# Ranking nanobody mutants against a response regulator receiver domain

Target, a response regulator receiver domain-containing protein from Undibacterium: MINPLSENIYDSSPGNEASAQADTGLHILVVEDNQDLLEMLCEMLDLIGHHPMPAGSGERALELLQQRRYDVLLTDINLPKMSGIALGKQAVEDAPDMHIIFSSGHGAHIQTYVNFPCHVLTKPFELSQIQQILDGFK

Starting nanobody (VHH): QWQLVESGGGLVQAGGSLRLSCTASGFTISKYDVGWYRQTAGNEREWVAFILSGGYIIKADSVKGRFTISRDNAKNTVYLQMNSLKPEDTAVYYCAAGKILTTLDAHWGQGTPVTVSS

Backbone model:
Amino acid sequence: MINPLSENIYDSSPGNEASAQADTGLHILVVEDNQDLLEMLCEMLDLIGHHPMPAGSGERALELLQQRRYDVLLTDINLPKMSGIALGKQAVEDAPDMHIIFSSGHGAHIQTYVNFPCHVLTKPFELSQIQQILDGFK
Amino acid sequence: QWQLVESGGGLVQAGGSLRLSCTASGFTISKYDVGWYRQTAGNEREWVAFILSGGYIIKADSVKGRFTISRDNAKNTVYLQMNSLKPEDTAVYYCAAGKILTTLDAHWGQGTPVTVSS
Repeated sequence: MINPLSENIYDSSPGNEASAQADTGLHILVVEDNQDLLEMLCEMLDLIGHHPMPAGSGERALELLQQRRYDVLLTDINLPKMSGIALGKQAVEDAPDMHIIFSSGHGAHIQTYVNFPCHVLTKPFELSQIQQILDGFK
Repeated sequence: QWQLVESGGGLVQAGGSLRLSCTASGFTISKYDVGWYRQTAGNEREWVAFILSGGYIIKADSVKGRFTISRDNAKNTVYLQMNSLKPEDTAVYYCAAGKILTTLDAHWGQGTPVTVSS
């Protein structure tokens, strides 16, 4: 006499999709003149649930800042025709609550020279470093 | 009236040096971001070096190690020391100032031409 009690009670939660997919992602303007790095940063940010907008130049970033709001500006400091610091200043002037992250190849003490809060990521950096900073904004 | 007056440009042989000056009148230069741009014929102005109001200095990669920017608050003047000049440095050099230094919102000087001959 064999009595299989291996039946799992089907306990699906198909309704959790709506609450798990509530959009908590940040809108991030990403400014980098190196196209490969720009694409990689945007892919990484999208993978962790944010909404990146790429800008290949400081001039394009200024146009985008005038067209819509962003939660975060992530910009390289050394752009070909302007500094990313000028972008940070413009972003904070237009939207004082915007968070600013500077990307730098050399490390910088930029926080002591500007009059707004900011974070600095020294290249190369890992996704976990960006994620930790972004989690602090939520 | 806000004014920026550049001086110190001229003709110099390759390998030589020039010191450009930018003197402000009508405002206190140390309260603004100040920088040097240059323009060659047929091209847009490109930035060369900035000094922020707080003293932070940023230089373009093309001039790193050769150009130095400094500020003398007592003279209300920003300097660009240009060493090891190359013919590619030939341009009109412009001083610019602003609370946020972009090409859109800068106050510009009239420019000082620099010619580097081989």

The site on the target centred on the loop from Ile77 to Ser83 and the following helix, which carried Ile85, Ala86, Lys89, Gln90 and Glu93. Leu62 and a stretch including His106, Ala108, Ile110, Tyr113 and Val114 completed it.

Nothing was measured in the lab, so every structure and every effect on binding is a model's prediction. Each mutant was compared with the parent sequence, meaning the best design up to that point. Numbering is sequential along each chain and follows no antibody scheme.

## 1. Tyr56→Ala

Cutting this CDR2 tyrosine back to alanine reduced predicted binding, and the mutation was dropped. Neither version docked reliably, so the cost of removing the aromatic ring could not be traced to particular contacts.

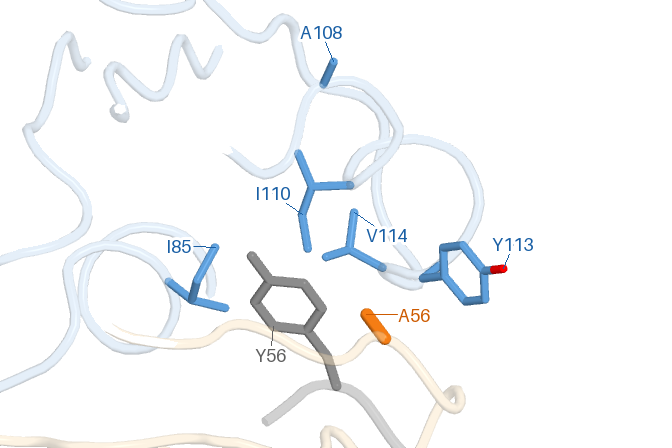
Tyr56→Ala, with the old side chain in gray, the new one in orange and target residues Ile85, Ala108, Ile110, Tyr113 and Val114 in blue. The close-ups each come from a single predicted structure, whose polar contacts are dashed; the discussion ignores those that don't recur across predictions.

## 2. Tyr56→Asn

Asparagine at the same position also underperformed in silico, so Tyr56 stayed. The pose was again uncertain, although the two results together suggested that neither a methyl group nor a small polar amide could stand in for the ring.

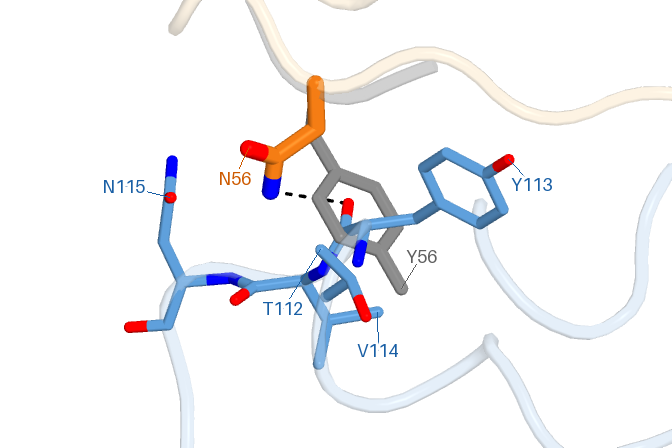
Tyr56→Asn, with the old binder overlaid on the new pose and target residues Thr112, Tyr113, Val114 and Asn115.

## 3. Leu101→Lys

The modelled interaction got weaker when this CDR3 leucine became lysine, and the parent sequence was retained. A hydrophobic side chain had given way to a positive charge, but no trustworthy pose showed why that mattered.

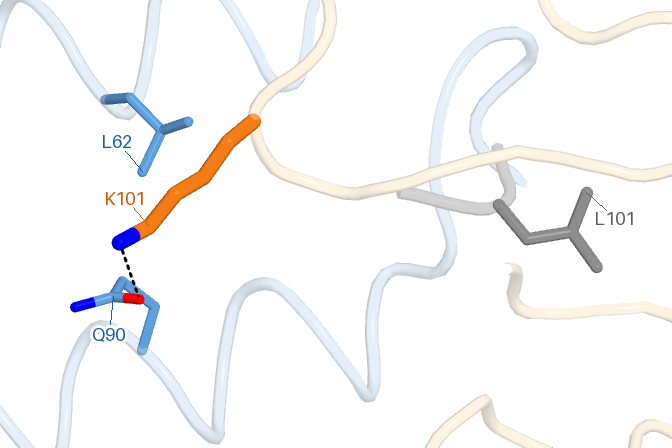
Leu101→Lys, with the old binder overlaid on the new pose and target residues Leu62 and Gln90.

## 4. Ile58→Trp

Tryptophan at this CDR2 position was predicted to be harmful and was set aside. The bulky indole may have been hard to accommodate, though both complexes were too uncertain to confirm that.

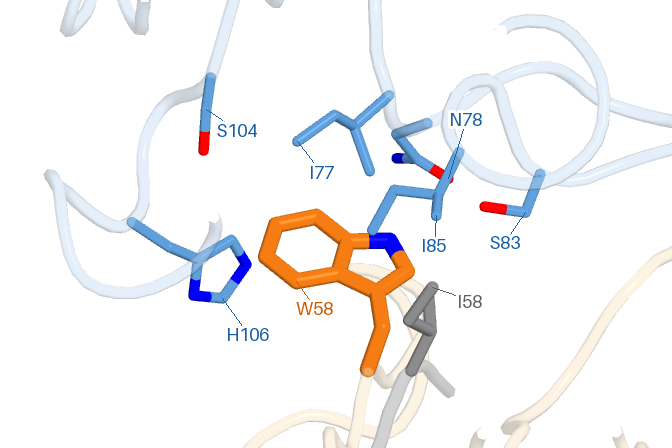
Ile58→Trp with target residues Ile77, Asn78, Ser83, Ile85, Ser104 and His106.

## 5. Ile58→Met

Methionine left predicted binding about unchanged. Unlike the parent sequence, this mutant had a credible pose, with the flexible Met58 resting against the target's Ile77 and Ser83. The clearer placement brought no advantage in the ranking, and Ile58 remained.

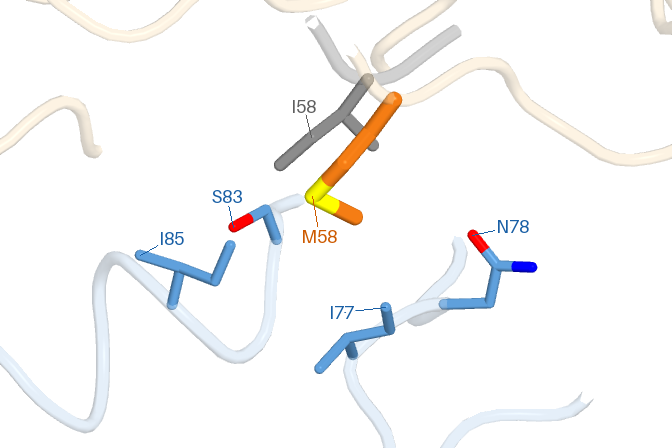
Ile58→Met with target residues Ile77, Asn78, Ser83 and Ile85.

## 6. Asp33→Ile

Swapping this CDR1 aspartate for isoleucine was predicted to be harmless but no help, so it was not kept. With both poses unresolved, contacts could not explain why trading a charge for a hydrophobic group made so little difference.

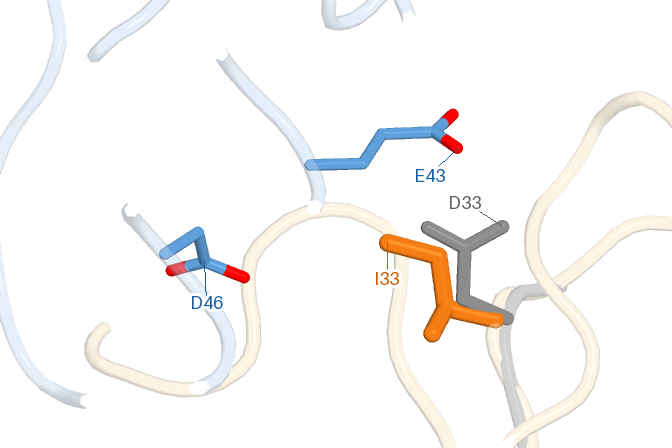
Asp33→Ile, with the old binder overlaid on the new pose and target residues Glu43 and Asp46.

## 7. Asp105→Asn

Predicted binding improved with this CDR3 mutation, and the mutant became the parent sequence. The complex could now be placed with confidence, yet Asn105 made no consistent contact with the target. Removing a negative charge while keeping the shape may have helped in this background, but direct contacts did not account for the gain.

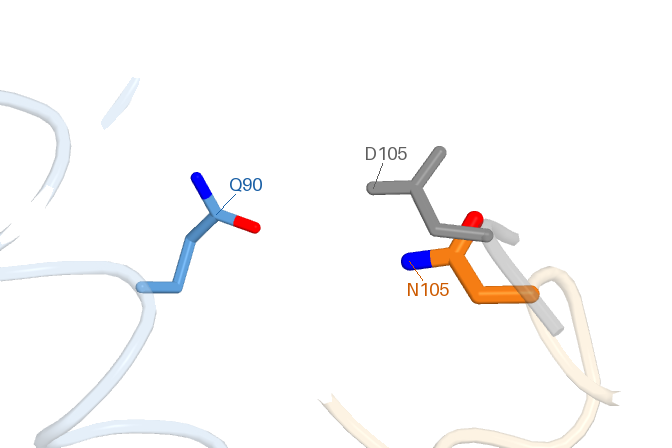
Asp105→Asn with target residue Gln90.

## 8. Phe50→Asp

The modelled interaction got much stronger with aspartate at this CDR2 position, and the mutation was carried forward alongside Asn105. Phe50 had leaned against the target's Ser83, whereas Asp50 hydrogen-bonded to it. A carboxylate is a natural partner for a small polar residue such as serine.

The surrounding interface shifted too. The binder's Trp47 exchanged a hydrogen bond to the backbone of target Leu79 for a backbone-to-backbone bond with Pro80, and it settled against Ser83. The binder's Asp61 gained a backbone hydrogen bond with target Asn78. Packing was lost between binder Ile58 and target Ile77, and between binder Ile100 and target Ala86. Replacing the bulky ring plausibly let this face of the nanobody fit the target loop more closely.

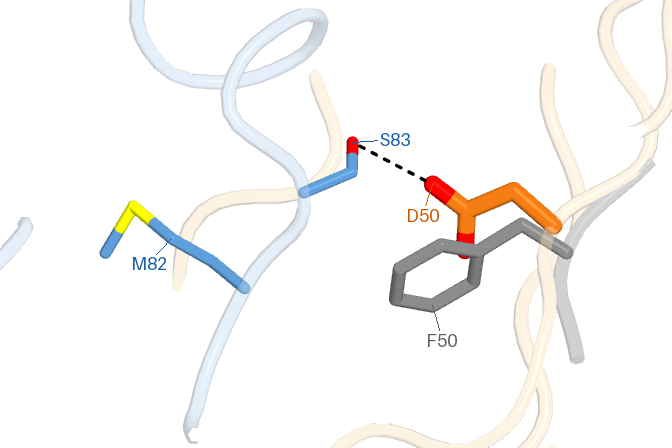
Phe50→Asp with target residues Met82 and Ser83.

## 9. Thr102→Asp

Predicted affinity was far lower with aspartate at this CDR3 position, so Thr102 was kept. The threonine had only grazed the target's Ala86 and Gln90, and the aspartate brushed Gln90 alone. The binder's Asn105 lost a hydrogen bond it had by then formed with Gln90, while binder Lys64 gained packing and a hydrogen bond with target His106.

Those changes seemed modest for so large a drop. One possibility was that a carboxylate sat poorly near the target's nonpolar Leu62 and Ala86, beside a helix that also carried the acidic Glu93.

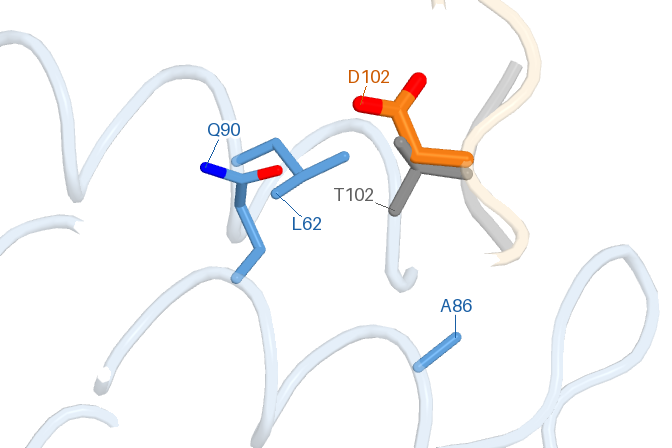
Thr102→Asp with target residues Leu62, Ala86 and Gln90.

## 10. Ile58→Glu

This mutant ran about level with the parent sequence in silico and was not adopted. Ile58 had contacted the target's Ile85. Glu58 kept that contact, reached Ile77 and hydrogen-bonded to His106, while binder Thr102 gained packing against target Ala86. The cost of partly burying a charge beside two isoleucines may have cancelled the added interactions.

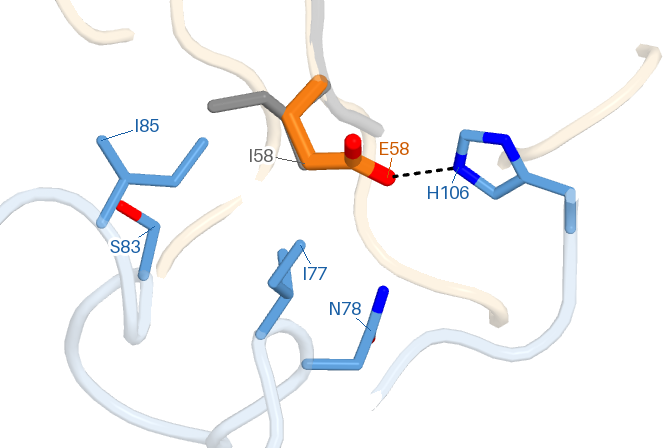
Ile58→Glu with target residues Ile77, Asn78, Ser83, Ile85 and His106.

## 11. Gly54→Thr

Threonine in place of this CDR2 glycine was predicted to be helpful, and it joined Asp50 and Asn105 in the parent sequence. Gly54 had scarcely reached the target's Tyr113. Thr54 lay against that residue and hydrogen-bonded to its backbone, and elsewhere binder Thr102 picked up contact with target Leu62. Threonine offers both a hydroxyl and a methyl group, which probably suited a spot presenting both backbone and an aromatic side chain.

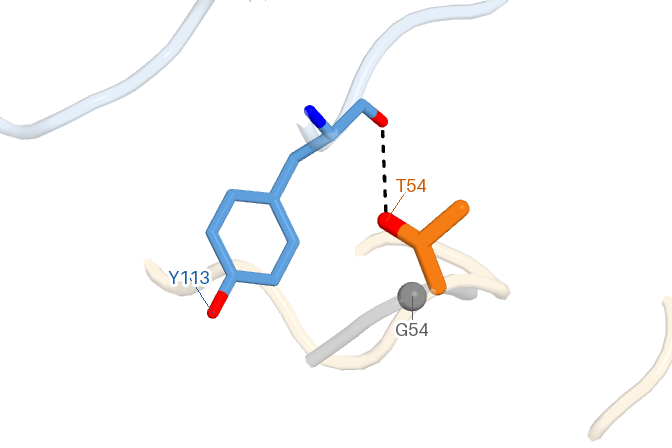
Gly54→Thr with target residue Tyr113.

## 12. Ile58→Leu

Changing isoleucine to its isomer lowered predicted affinity, and the mutation was discarded. Leu58 kept the contact with target Ile85 and added Ile77, but the binder's Asp61 lost its hydrogen bond to target Asn78. The different branching may have nudged the neighbouring framework out of position. As with methionine and glutamate, reaching Ile77 brought no net benefit.

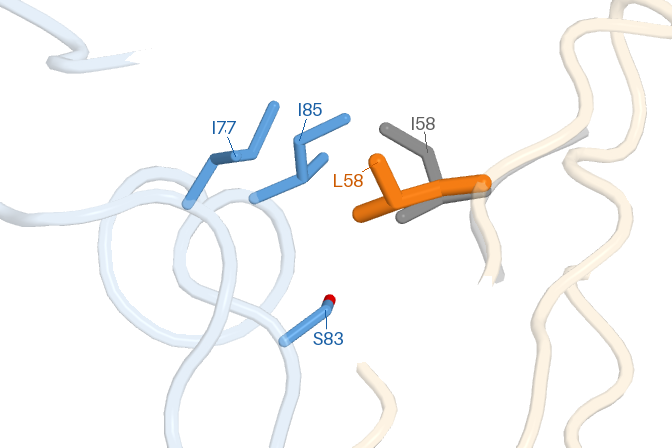
Ile58→Leu with target residues Ile77, Ser83 and Ile85.

## 13. Tyr56→Val

The valine mutant underperformed the parent sequence in silico, leaving Tyr56 in place. The tyrosine had spanned the target's Ile85, Ala108, Ile110 and Tyr113, whereas valine reached only Tyr113. The binder's Thr54 also stopped packing against Tyr113. Covering this hydrophobic patch seemed to require a large side chain, which also fitted the earlier alanine and asparagine results.

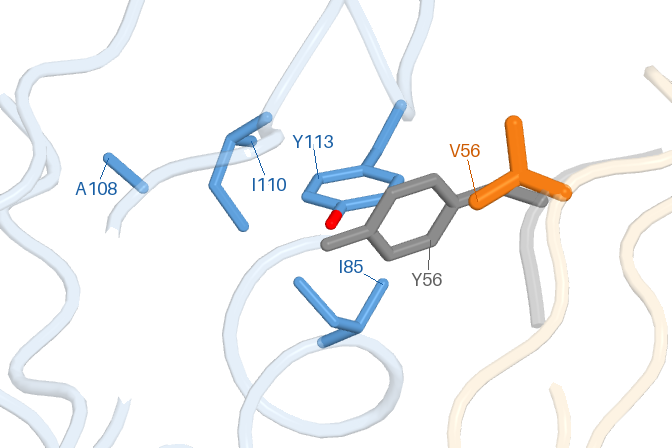
Tyr56→Val with target residues Ile85, Ala108, Ile110 and Tyr113.

## 14. Asp50→Ser

Predicted binding was reduced with serine at position 50, so the aspartate stayed. The hydrogen bond to target Ser83 disappeared, Ser50 found no lasting partner, and binder Thr102 lost its packing against target Gln90. Serine was probably too short to bridge the gap. Taken with the phenylalanine comparison, this suggested that the position needed both polarity and enough reach.

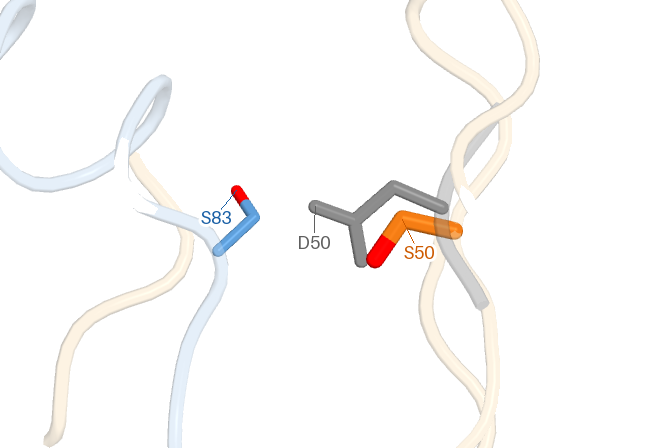
Asp50→Ser with target residue Ser83.

## 15. Asn105→Asp

Restoring the original aspartate left the modelled interaction about as strong as before, and the parent sequence kept Asn105. The hydrogen bond to target Gln90 was lost, and Asp105 had no stable contact of its own. Meanwhile, binder Thr102 moved from the target's Gln90 onto Met82 and Ala86, which may have compensated. The earlier advantage of asparagine thus appeared to depend on the rest of the sequence.

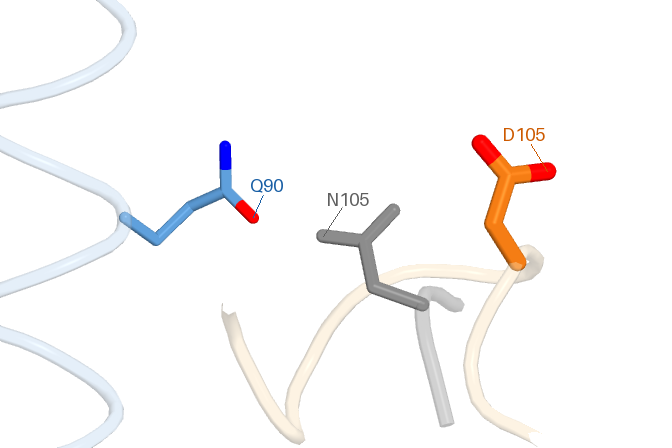
Asn105→Asp with target residue Gln90.

## The best design and what the target wants

The top-ranked design carried Phe50→Asp/Gly54→Thr/Asp105→Asn. It far outperformed the starting nanobody in silico, and its interface was modelled with confidence.

Final sequence: QWQLVESGGGLVQAGGSLRLSCTASGFTISKYDVGWYRQTAGNEREWVADILSTGYIIKADSVKGRFTISRDNAKNTVYLQMNSLKPEDTAVYYCAAGKILTTLNAHWGQGTPVTVSS

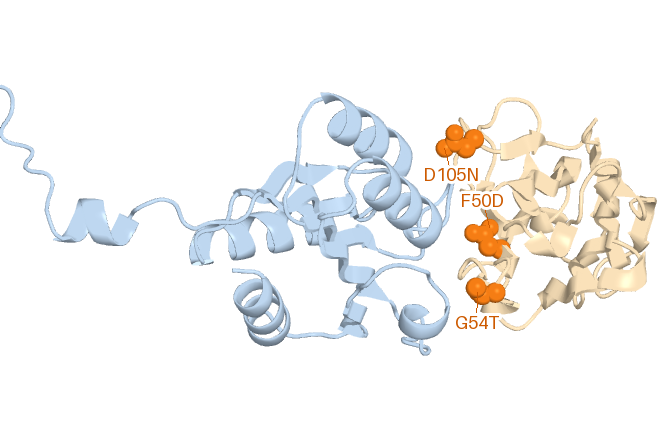
The whole final complex, with the target in pale blue, the binder in pale orange and the mutated side chains Asp50, Thr54 and Asn105 as orange spheres.

Along the target loop, the predictions favored a compact polar side chain at binder position 50 that could reach Ser83, with aspartate the best of those tried. The nanobody framework supported it in the final model. Trp47 lay along the target's Asn78, Lys81, Met82 and Ser83 and paired with the Pro80 backbone. Binder Glu44 formed a salt bridge with target Lys81, and binder Asp61 hydrogen-bonded to target Asn78. None of these framework residues was mutated.

Over the target's hydrophobic patch around Ile85 and Tyr113, the predictions favored a large aromatic residue at binder position 56 and a threonine at 54 for combined packing and hydrogen bonding. The binder's Leu52 and Ile58 also covered Ile85, and nothing tried at 58 improved on isoleucine.

Along the target helix, the preferred CDR3 residues were uncharged. Binder Ile100 lay across Lys89, Gln90 and Glu93, and Thr102 sat against the target's Leu62 and Gln90. The hydrogen bond from binder Asn105 to Gln90 looked dispensable. Binder Asp33 formed a salt bridge with target Lys89, though its only replacement, made before the pose was defined, was neutral.

The predictions argued most strongly against aspartate at binder position 102. They also disfavored shrinking Tyr56, phenylalanine or serine at 50, tryptophan or leucine at 58, and lysine at 101.